# Side chains at the interface of a minibinder and a bacterial dUTPase

A loop phenylalanine is the landmark of this site, an aromatic ring among mostly aliphatic and polar neighbours. It belongs to the target, deoxyuridine 5'-triphosphate nucleotidohydrolase (dUTPase) from Actinomycetota.

Target sequence: MSEVRVLISAPEGFAPVYAKPGDAGADLRSFVATTVPARSRVLVPTGVSIALPNGYVGLVHPRSGLAAKHGITVLNTPGTIDAGYRGEIMVILYNSSDTDFEIAAGDRIAQLLIQSVEKAVFTAVDKLPDSERGETGFGSSGRA

Starting minibinder, 87 residues: MNEFEKIFEELIKLAAEFSEKMKKGQFNPKKGKLSPEELVKKFVKIYKKNKGKFTKEEQKSIRLYFIWLMKKYGYKGYEKYKKLLLQ

Co-folded model of the target and the binder:
Amino acid sequence: MSEVRVLISAPEGFAPVYAKPGDAGADLRSFVATTVPARSRVLVPTGVSIALPNGYVGLVHPRSGLAAKHGITVLNTPGTIDAGYRGEIMVILYNSSDTDFEIAAGDRIAQLLIQSVEKAVFTAVDKLPDSERGETGFGSSGRA
Amino acid sequence: MNEFEKIFEELIKLAAEFSEKMKKGQFNPKKGKLSPEELVKKFVKIYKKNKGKFTKEEQKSIRLYFIWLMKKYGYKGYEKYKKLLLQ
Repeated sequence: MSEVRVLISAPEGFAPVYAKPGDAGADLRSFVATTVPARSRVLVPTGVSIALPNGYVGLVHPRSGLAAKHGITVLNTPGTIDAGYRGEIMVILYNSSDTDFEIAAGDRIAQLLIQSVEKAVFTAVDKLPDSERGETGFGSSGRA
Repeated sequence: MNEFEKIFEELIKLAAEFSEKMKKGQFNPKKGKLSPEELVKKFVKIYKKNKGKFTKEEQKSIRLYFIWLMKKYGYKGYEKYKKLLLQ
């Protein structure tokens, strides 16, 4: 796993941490205690802000244990953190279950993955190049 | 949305708006837009009026979050409103 320098601003004890060697995501913690009501979502502050180098993205993913055991996910997963974003990372938790889920301050609520990303240069064309799959798509001869 | 969700969302939105205005530096409120001080006053008012609808852990963490935000951005009223939130 390669390393990239990511500048961070966070309260003491709230910087994202990779719990185990080889983990793809660093833990994000809730700054506040709150309840995620049944079948509802809550916007949760983390206190964390980051500065990614150009060419990188931050992705906010749910924690598998919360999803499996409690039906808690990140509503907009993966929550995308652009390289230029300096605001607080907010996590939108969604409770898919019929019971309220309580979060304590400091609880791990999501994970932050850092990964390289390409920016496409879109070239407009009037017609896409032919492909064998395109010619067999609808049982037509392809070329008309 | 239930009463707890409405109040919590309002507090988080006020905190987010305060953070945004403090990051932009100079502030010139116009037509129904709140200054940083007005946002802090509103946060404190709503929190104190409604804190009984939260657990003690929620109350503590919500006020500590906003106190932390005020300190982070060097808000001039920090000591005054920190004291009010801790009462």

Every structure and every effect on binding below came from computation, not experiment.

In the starting model, binder helix 1 met the target through F4, E5, F8 and I12, and helix 3 through E58, S61, Y65 and W68. The last two both lay against that phenylalanine, target F31. Each step made replacements in the baseline, meaning the best design so far. Replaced residues are always the binder's, and the partners they touched are the target's.

## Step 1: F4H and W68I

Binder F4 had rested on target T35, and W68 on P11, F31 and G47. Together, F4H and W68I were expected to weaken binding greatly. The variant could not be placed reliably on the target, so it offered no contacts to interpret. Losing the broad indole ring was a plausible cause, though F4H may have contributed. The starting design remained the baseline.

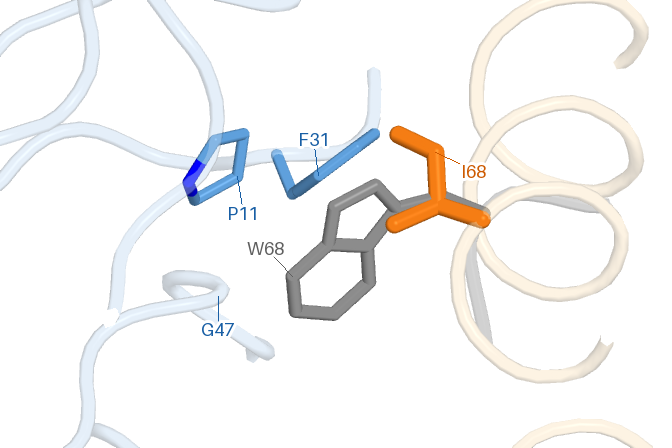
W68I laid onto the earlier design's pose, with the old side chain gray, the new one orange, and target P11, F31 and G47 blue. In every panel, a dashed line is a polar contact in that particular model; the text follows the consensus of the predictions, so the two can differ.

## Step 2: M1W, E9Q and K23R

M1 and E9 had no lasting target contacts, and K23 only grazed R86 and G87. Relative to the baseline, this variant probably bound far better, and it became the new baseline.

Q9 lay against V42 and L43 and hydrogen-bonded to the L43 backbone, R23 settled onto R86 and G87, and W1 brushed S40 and R41. Glutamine can donate a hydrogen bond where glutamate cannot, and arginine's flat guanidinium can stack even against another arginine. Either could explain the gain, but neither was tested alone.

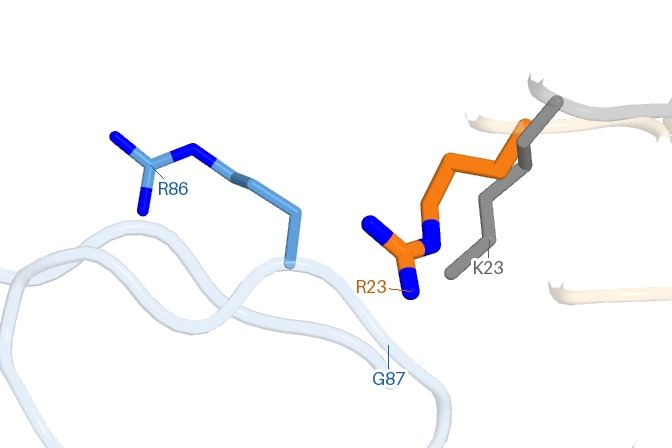
K23R beside target R86 and G87.

## Step 3: W1Q and Y65G

W1 had skimmed S40 and R41, while Y65 covered F31, V32, P45 and E88 and hydrogen-bonded to E88. Following these replacements, the binder was predicted to bind much more weakly, and both were dropped. No dependable complex emerged. Glycine removes the ring and its hydroxyl and also destabilizes helices, making Y65G the likelier cause.

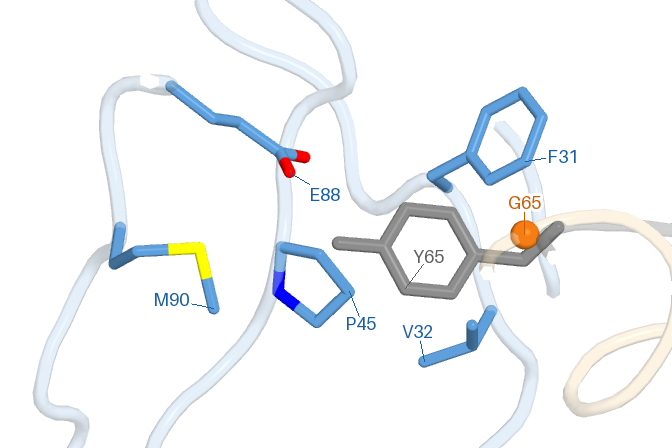
Y65G with target F31, V32, P45, E88 and M90.

## Step 4: W1Q and E58L

W1, lightly touching S40 and R41, was replaced this time alongside E58, which sat against A33 and T34. Afterwards the computed affinity was about the same, and the baseline stood. Q1 had no persistent partner, and L58 kept the A33 contact. Apparently neither the indole nor the carboxylate was essential, which pointed further toward Y65G in step 3.

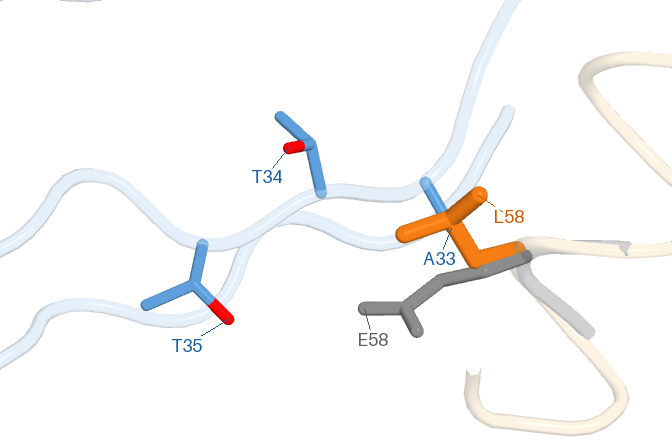
E58L near target A33, T34 and T35.

## Step 5: W1M, G32D and L86E

Of the old residues, only W1 reached the target, faintly, at S40 and R41. G32 lay in a binder loop and L86 in helix 4. The change was modelled as roughly neutral for binding and was not kept. M1 grazed R41, while D32 and E86 found no steady partners, probably explaining why their charges mattered little.

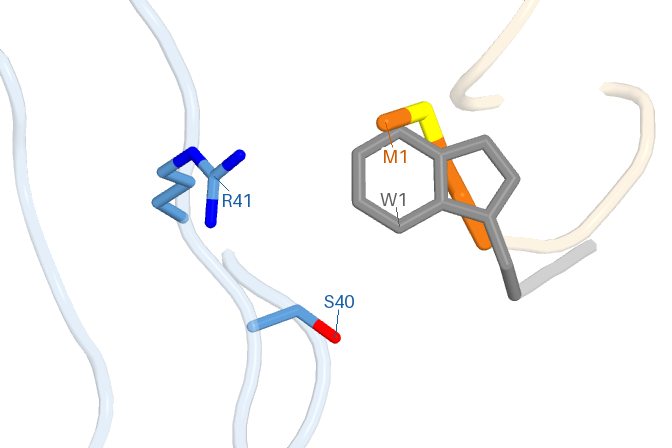
W1M next to target S40 and R41.

## Step 6: I62Y and W68V

On helix 3, I62 had just reached V32, while W68 lay across P11, F31 and G47. In this variant, predicted recognition of the target was poorer than in the baseline, which was retained.

Y62 pressed against V32 and hydrogen-bonded to the A33 backbone, and binder L64 gained contact with F31, but V68 hardly reached F31. The additions seemingly could not make up for trading a large ring for a short, branched side chain.

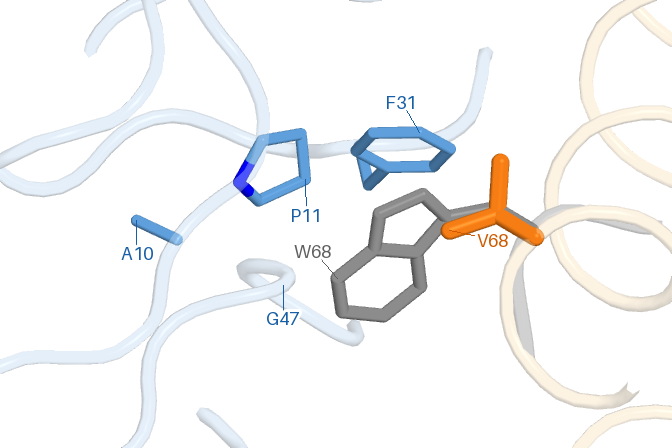
W68V with target A10, P11, F31 and G47.

## Step 7: I62P and Y65W

I62 had a marginal contact with V32, and Y65 sat on F31, V32 and P45 while hydrogen-bonding to E88. The pair was expected to weaken binding sharply and was discarded.

W65 still hydrogen-bonded to E88 but exchanged V32 for M90. Elsewhere, binder W1 gained target P37, while binder F8 lost V42 and I12 lost L43. Proline may have distorted helix 3, or the larger ring may have shifted the binder.

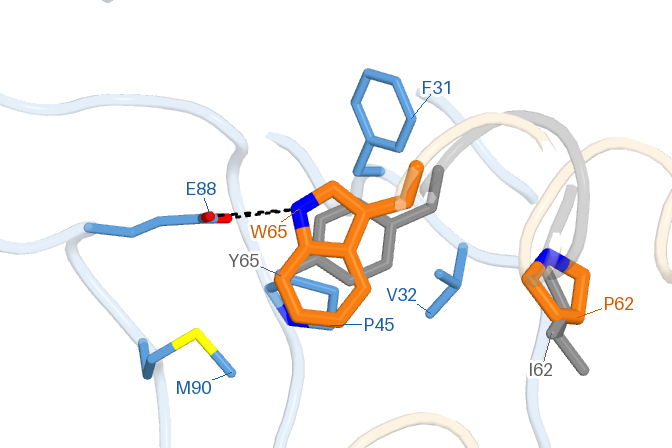
Y65W and I62P with target F31, V32, P45, E88 and M90.

## Step 8: E5S, Q9V and W68Q

E5 had touched P37, Q9 had engaged V42 and L43, and W68 had covered P11, F31 and G47. Compared with the baseline, this variant probably bound far worse, and it was not carried forward. Its position on the target was uncertain. Valine cannot make Q9's side-chain hydrogen bond and glutamine lacks W68's aromatic face, so several losses may have added up.

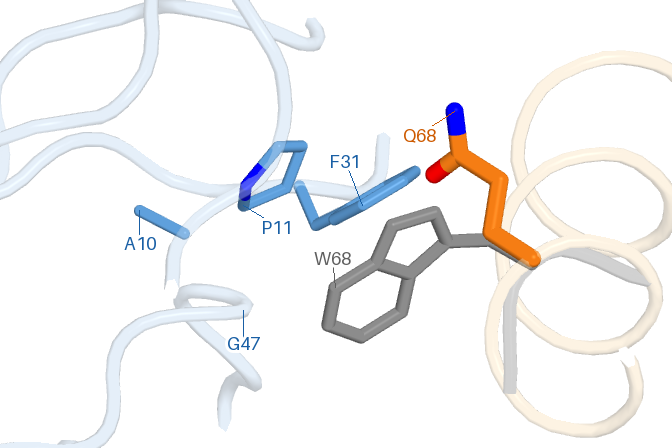
W68Q laid onto the earlier design's pose, with target A10, P11, F31 and G47.

## Step 9: F8L and S61F

F8 had leaned on V32, T34 and V42, while S61 touched V32 and hydrogen-bonded to the A33 backbone. Following these replacements, the binder was predicted to hold the target much more weakly, so the baseline stayed. No trustworthy arrangement was available to explain why. Both positions bordered V32, and reshaping them together may have spoiled the fit there.

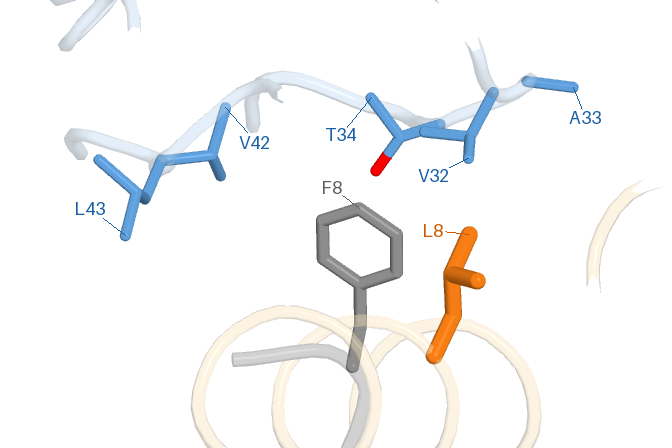
F8L with target V32, A33, T34, V42 and L43.

## Step 10: K53L and I62V

K53, in helix 2, had no regular target partner, and I62 only brushed V32. After these replacements, modelled affinity was essentially unchanged, and neither was kept. L53 likewise lacked a partner and V62 still brushed V32, consistent with both lying outside the main interface.

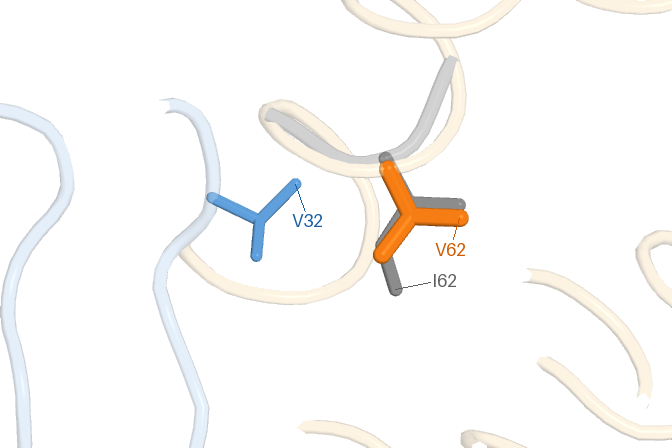
I62V beside target V32.

## Step 11: I12L, R23E and Y65R

I12 had contacted L43, P45 and M90, R23 had lain on R86 and G87, and Y65 had spanned F31, V32, P45 and E88. The change was computed to hurt binding severely and was rejected.

R65 kept F31, V32 and P45 and formed a salt bridge with E88. However, L12 retained only P45, E23 scarcely reached R86, and binder Q9 lost its V42 contact and its hydrogen bond to L43. The salt bridge apparently did not offset this wider loosening.

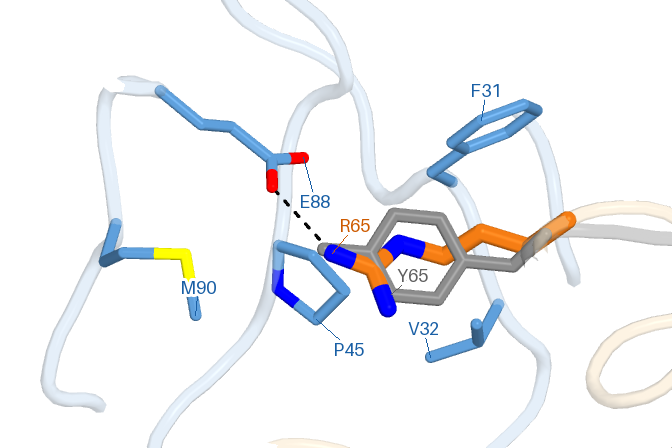
Y65R with target F31, V32, P45, E88 and M90.

## Step 12: F4Q and S61W

In this baseline F4 had no stable target contact, while S61 met V32 and the A33 backbone. Predicted recognition by the variant was about equal to that of the baseline, which stayed in place.

Q4 remained disengaged. W61 gave up the hydrogen bond but lay against F31, V32 and A105, perhaps an even trade. Bulk at position 61 therefore seemed insufficient to explain step 9.

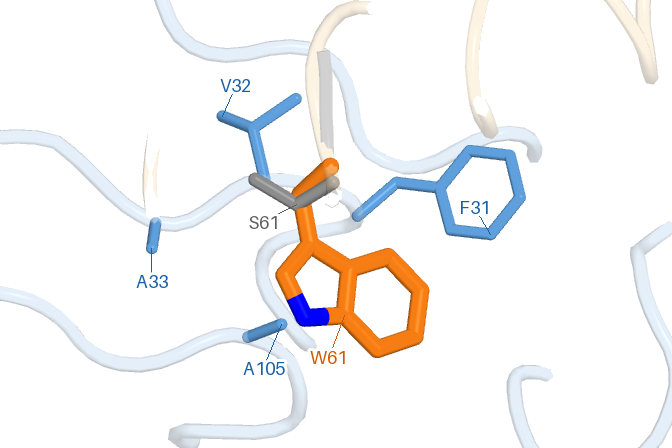
S61W with target F31, V32, A33 and A105.

## Step 13: W1M and F8E

W1 had made glancing contact with S40 and R41, and F8 had rested on V32, T34 and V42. These replacements were expected to improve binding, and both entered the baseline.

M1 now lay on P37, and E8 touched and hydrogen-bonded to T34, although binder E5 came close to the similarly charged target D100. Threonine's hydroxyl may suit a polar partner. W1M had been part of the neutral step 5, hinting at a role for F8E without isolating it.

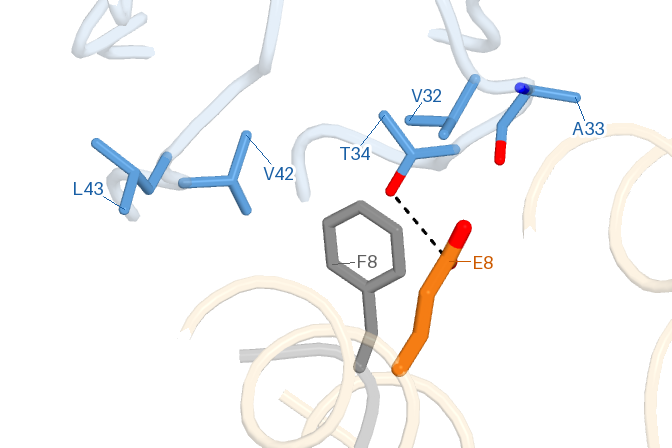
F8E with target V32, A33, T34, V42 and L43.

## Step 14: I12K, Y65W and W68M

I12 had touched P45, Y65 had occupied its patch between F31 and E88, and W68 had covered A10, P11, F31 and G47. Against the new baseline, this variant probably bound far worse, and it was set aside. No convincing binding geometry was found. Altering both rings around F31 while putting a charge near nonpolar P45 plausibly disrupted the hydrophobic centre.

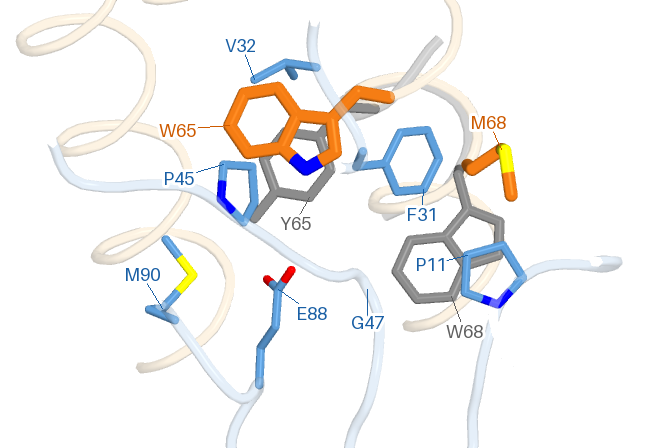
Y65W and W68M laid onto the earlier design's pose, with target P11, F31, V32, P45, G47, E88 and M90.

## Step 15: E57I and W68N

E57 had contacted A33 and A104 and hydrogen-bonded to the A105 backbone, while W68 spanned A10, P11, F31 and G47. With both replaced, the binder was modelled as binding much more weakly, leaving the baseline unchanged. I57 merely grazed A33, as N68 did F31. Helix 3 had probably lost its grip at both ends of its contact surface.

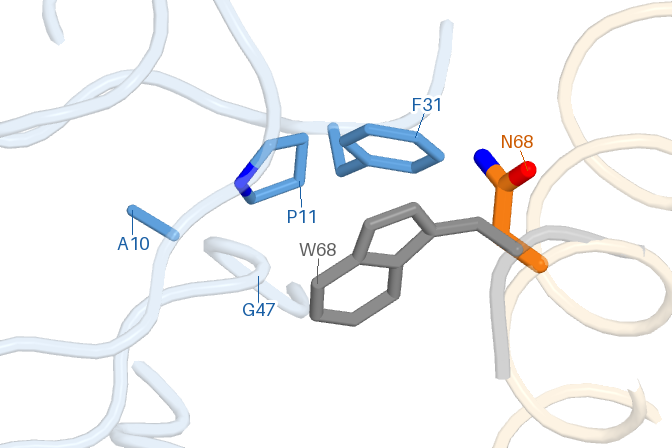
W68N with target A10, P11, F31 and G47.

## Step 16: R23K and W68Y

R23 had rested on R86 and G87, and W68 on A10, P11, F31 and G47. After these conservative replacements, predicted affinity was lower, and neither was adopted.

K23 only skimmed R86 and G87, while Y68 held P11 and F31 but lost A10 and G47. Charge and aromaticity were preserved, so side-chain size and shape probably mattered at one or both positions.

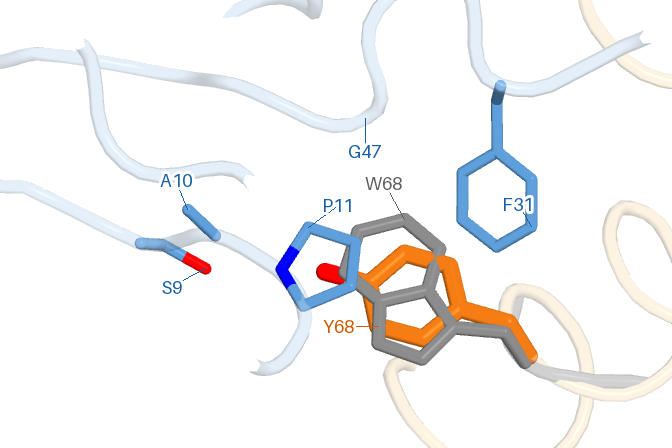
W68Y with target S9, A10, P11, F31 and G47.

## Step 17: Y65F and L69M

Y65 had lain against F31, V32, P45 and E88, hydrogen-bonding to the last, while L69 had no consistent partner. The change was predicted to hurt binding greatly and was dropped.

F65 kept the same neighbours but lacked the hydrogen bond, and M69 just touched E88. This suggested that tyrosine's hydroxyl was important, perhaps because a carboxylate beside a nonpolar ring needs a donor. A contribution from L69M could not be excluded.

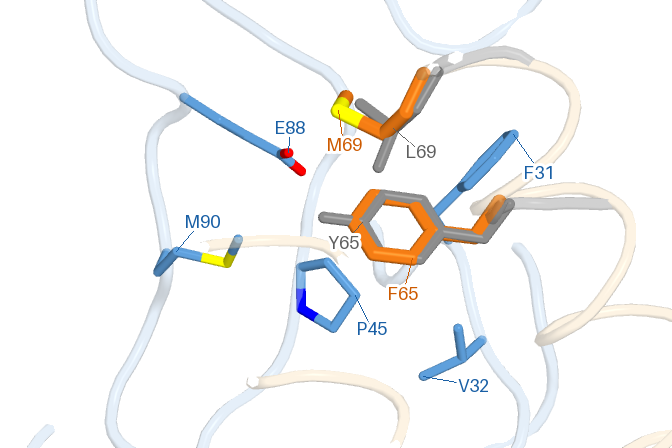
Y65F and L69M with target F31, V32, P45, E88 and M90.

## Step 18: F4K and E8M

F4 had no sustained target contact, and E8 touched and hydrogen-bonded to T34. In this variant, computed recognition of the target improved over the baseline, and both replacements were kept.

K4 lightly touched T35, and M8 brushed A33 and T34. These sparse contacts did not explain the gain. A less negative helix 1 might suit a surface that includes target D100 and E102.

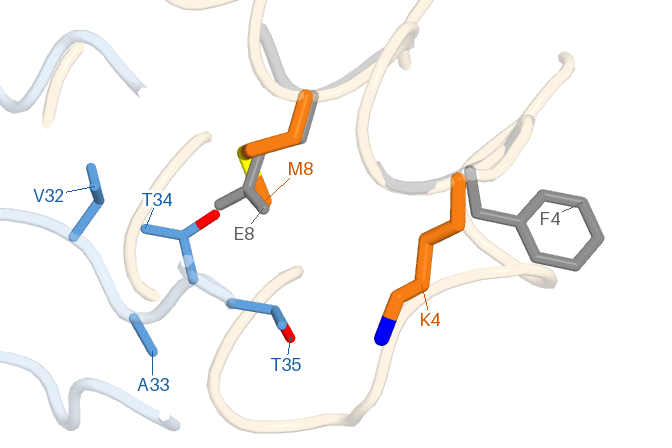
E8M and F4K with target V32, A33, T34 and T35.

## What the predictions favored

The step 18 variant was the best overall, with a confidently modelled interface and far better predicted binding than the start. It carried F4K, F8M, E9Q and K23R, position 1 having returned to methionine.

Final sequence: MNEKEKIMQELIKLAAEFSEKMRKGQFNPKKGKLSPEELVKKFVKIYKKNKGKFTKEEQKSIRLYFIWLMKKYGYKGYEKYKKLLLQ

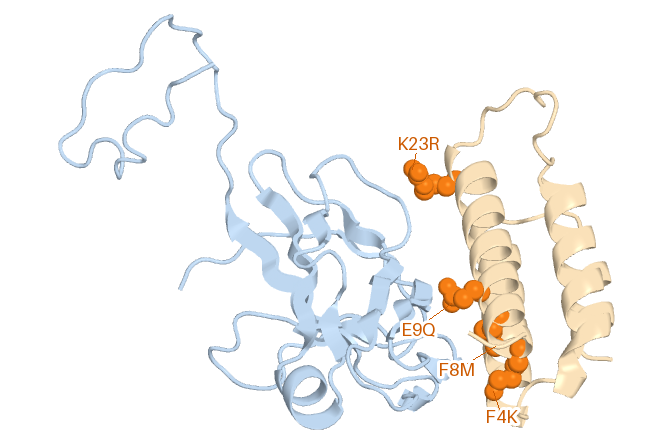
The whole final complex, with the target pale blue, the binder pale orange, and side chains that differ from the start as orange spheres.

Above all, the predictions favored two binder aromatics around target F31. Tyrosine at 65 combined nonpolar packing with a hydrogen bond to E88, and tryptophan at 68 extended over A10, P11 and G47. Every variant that replaced either fared worse, even with another aromatic, although each also carried other replacements.

On helix 1, the favored set was glutamine at 9 for the target's L43 backbone, isoleucine at 12 for L43 and P45, and arginine at 23 for R86 and G87. In the final model, binder E57, S61 and K72 added hydrogen bonds to target A105, A33 and S9 respectively, while binder M1 and E5 covered P37.

Positions 1, 4 and 58 looked more permissive, and positions 8 and 61 accepted very different side chains in some combinations but not in the F8L and S61F pairing. The predictions argued against shrinking W68 or removing Y65's hydroxyl and, less directly, against putting proline in helix 3 or giving up the hydrogen bonds from Q9 and E57 to the target's backbone.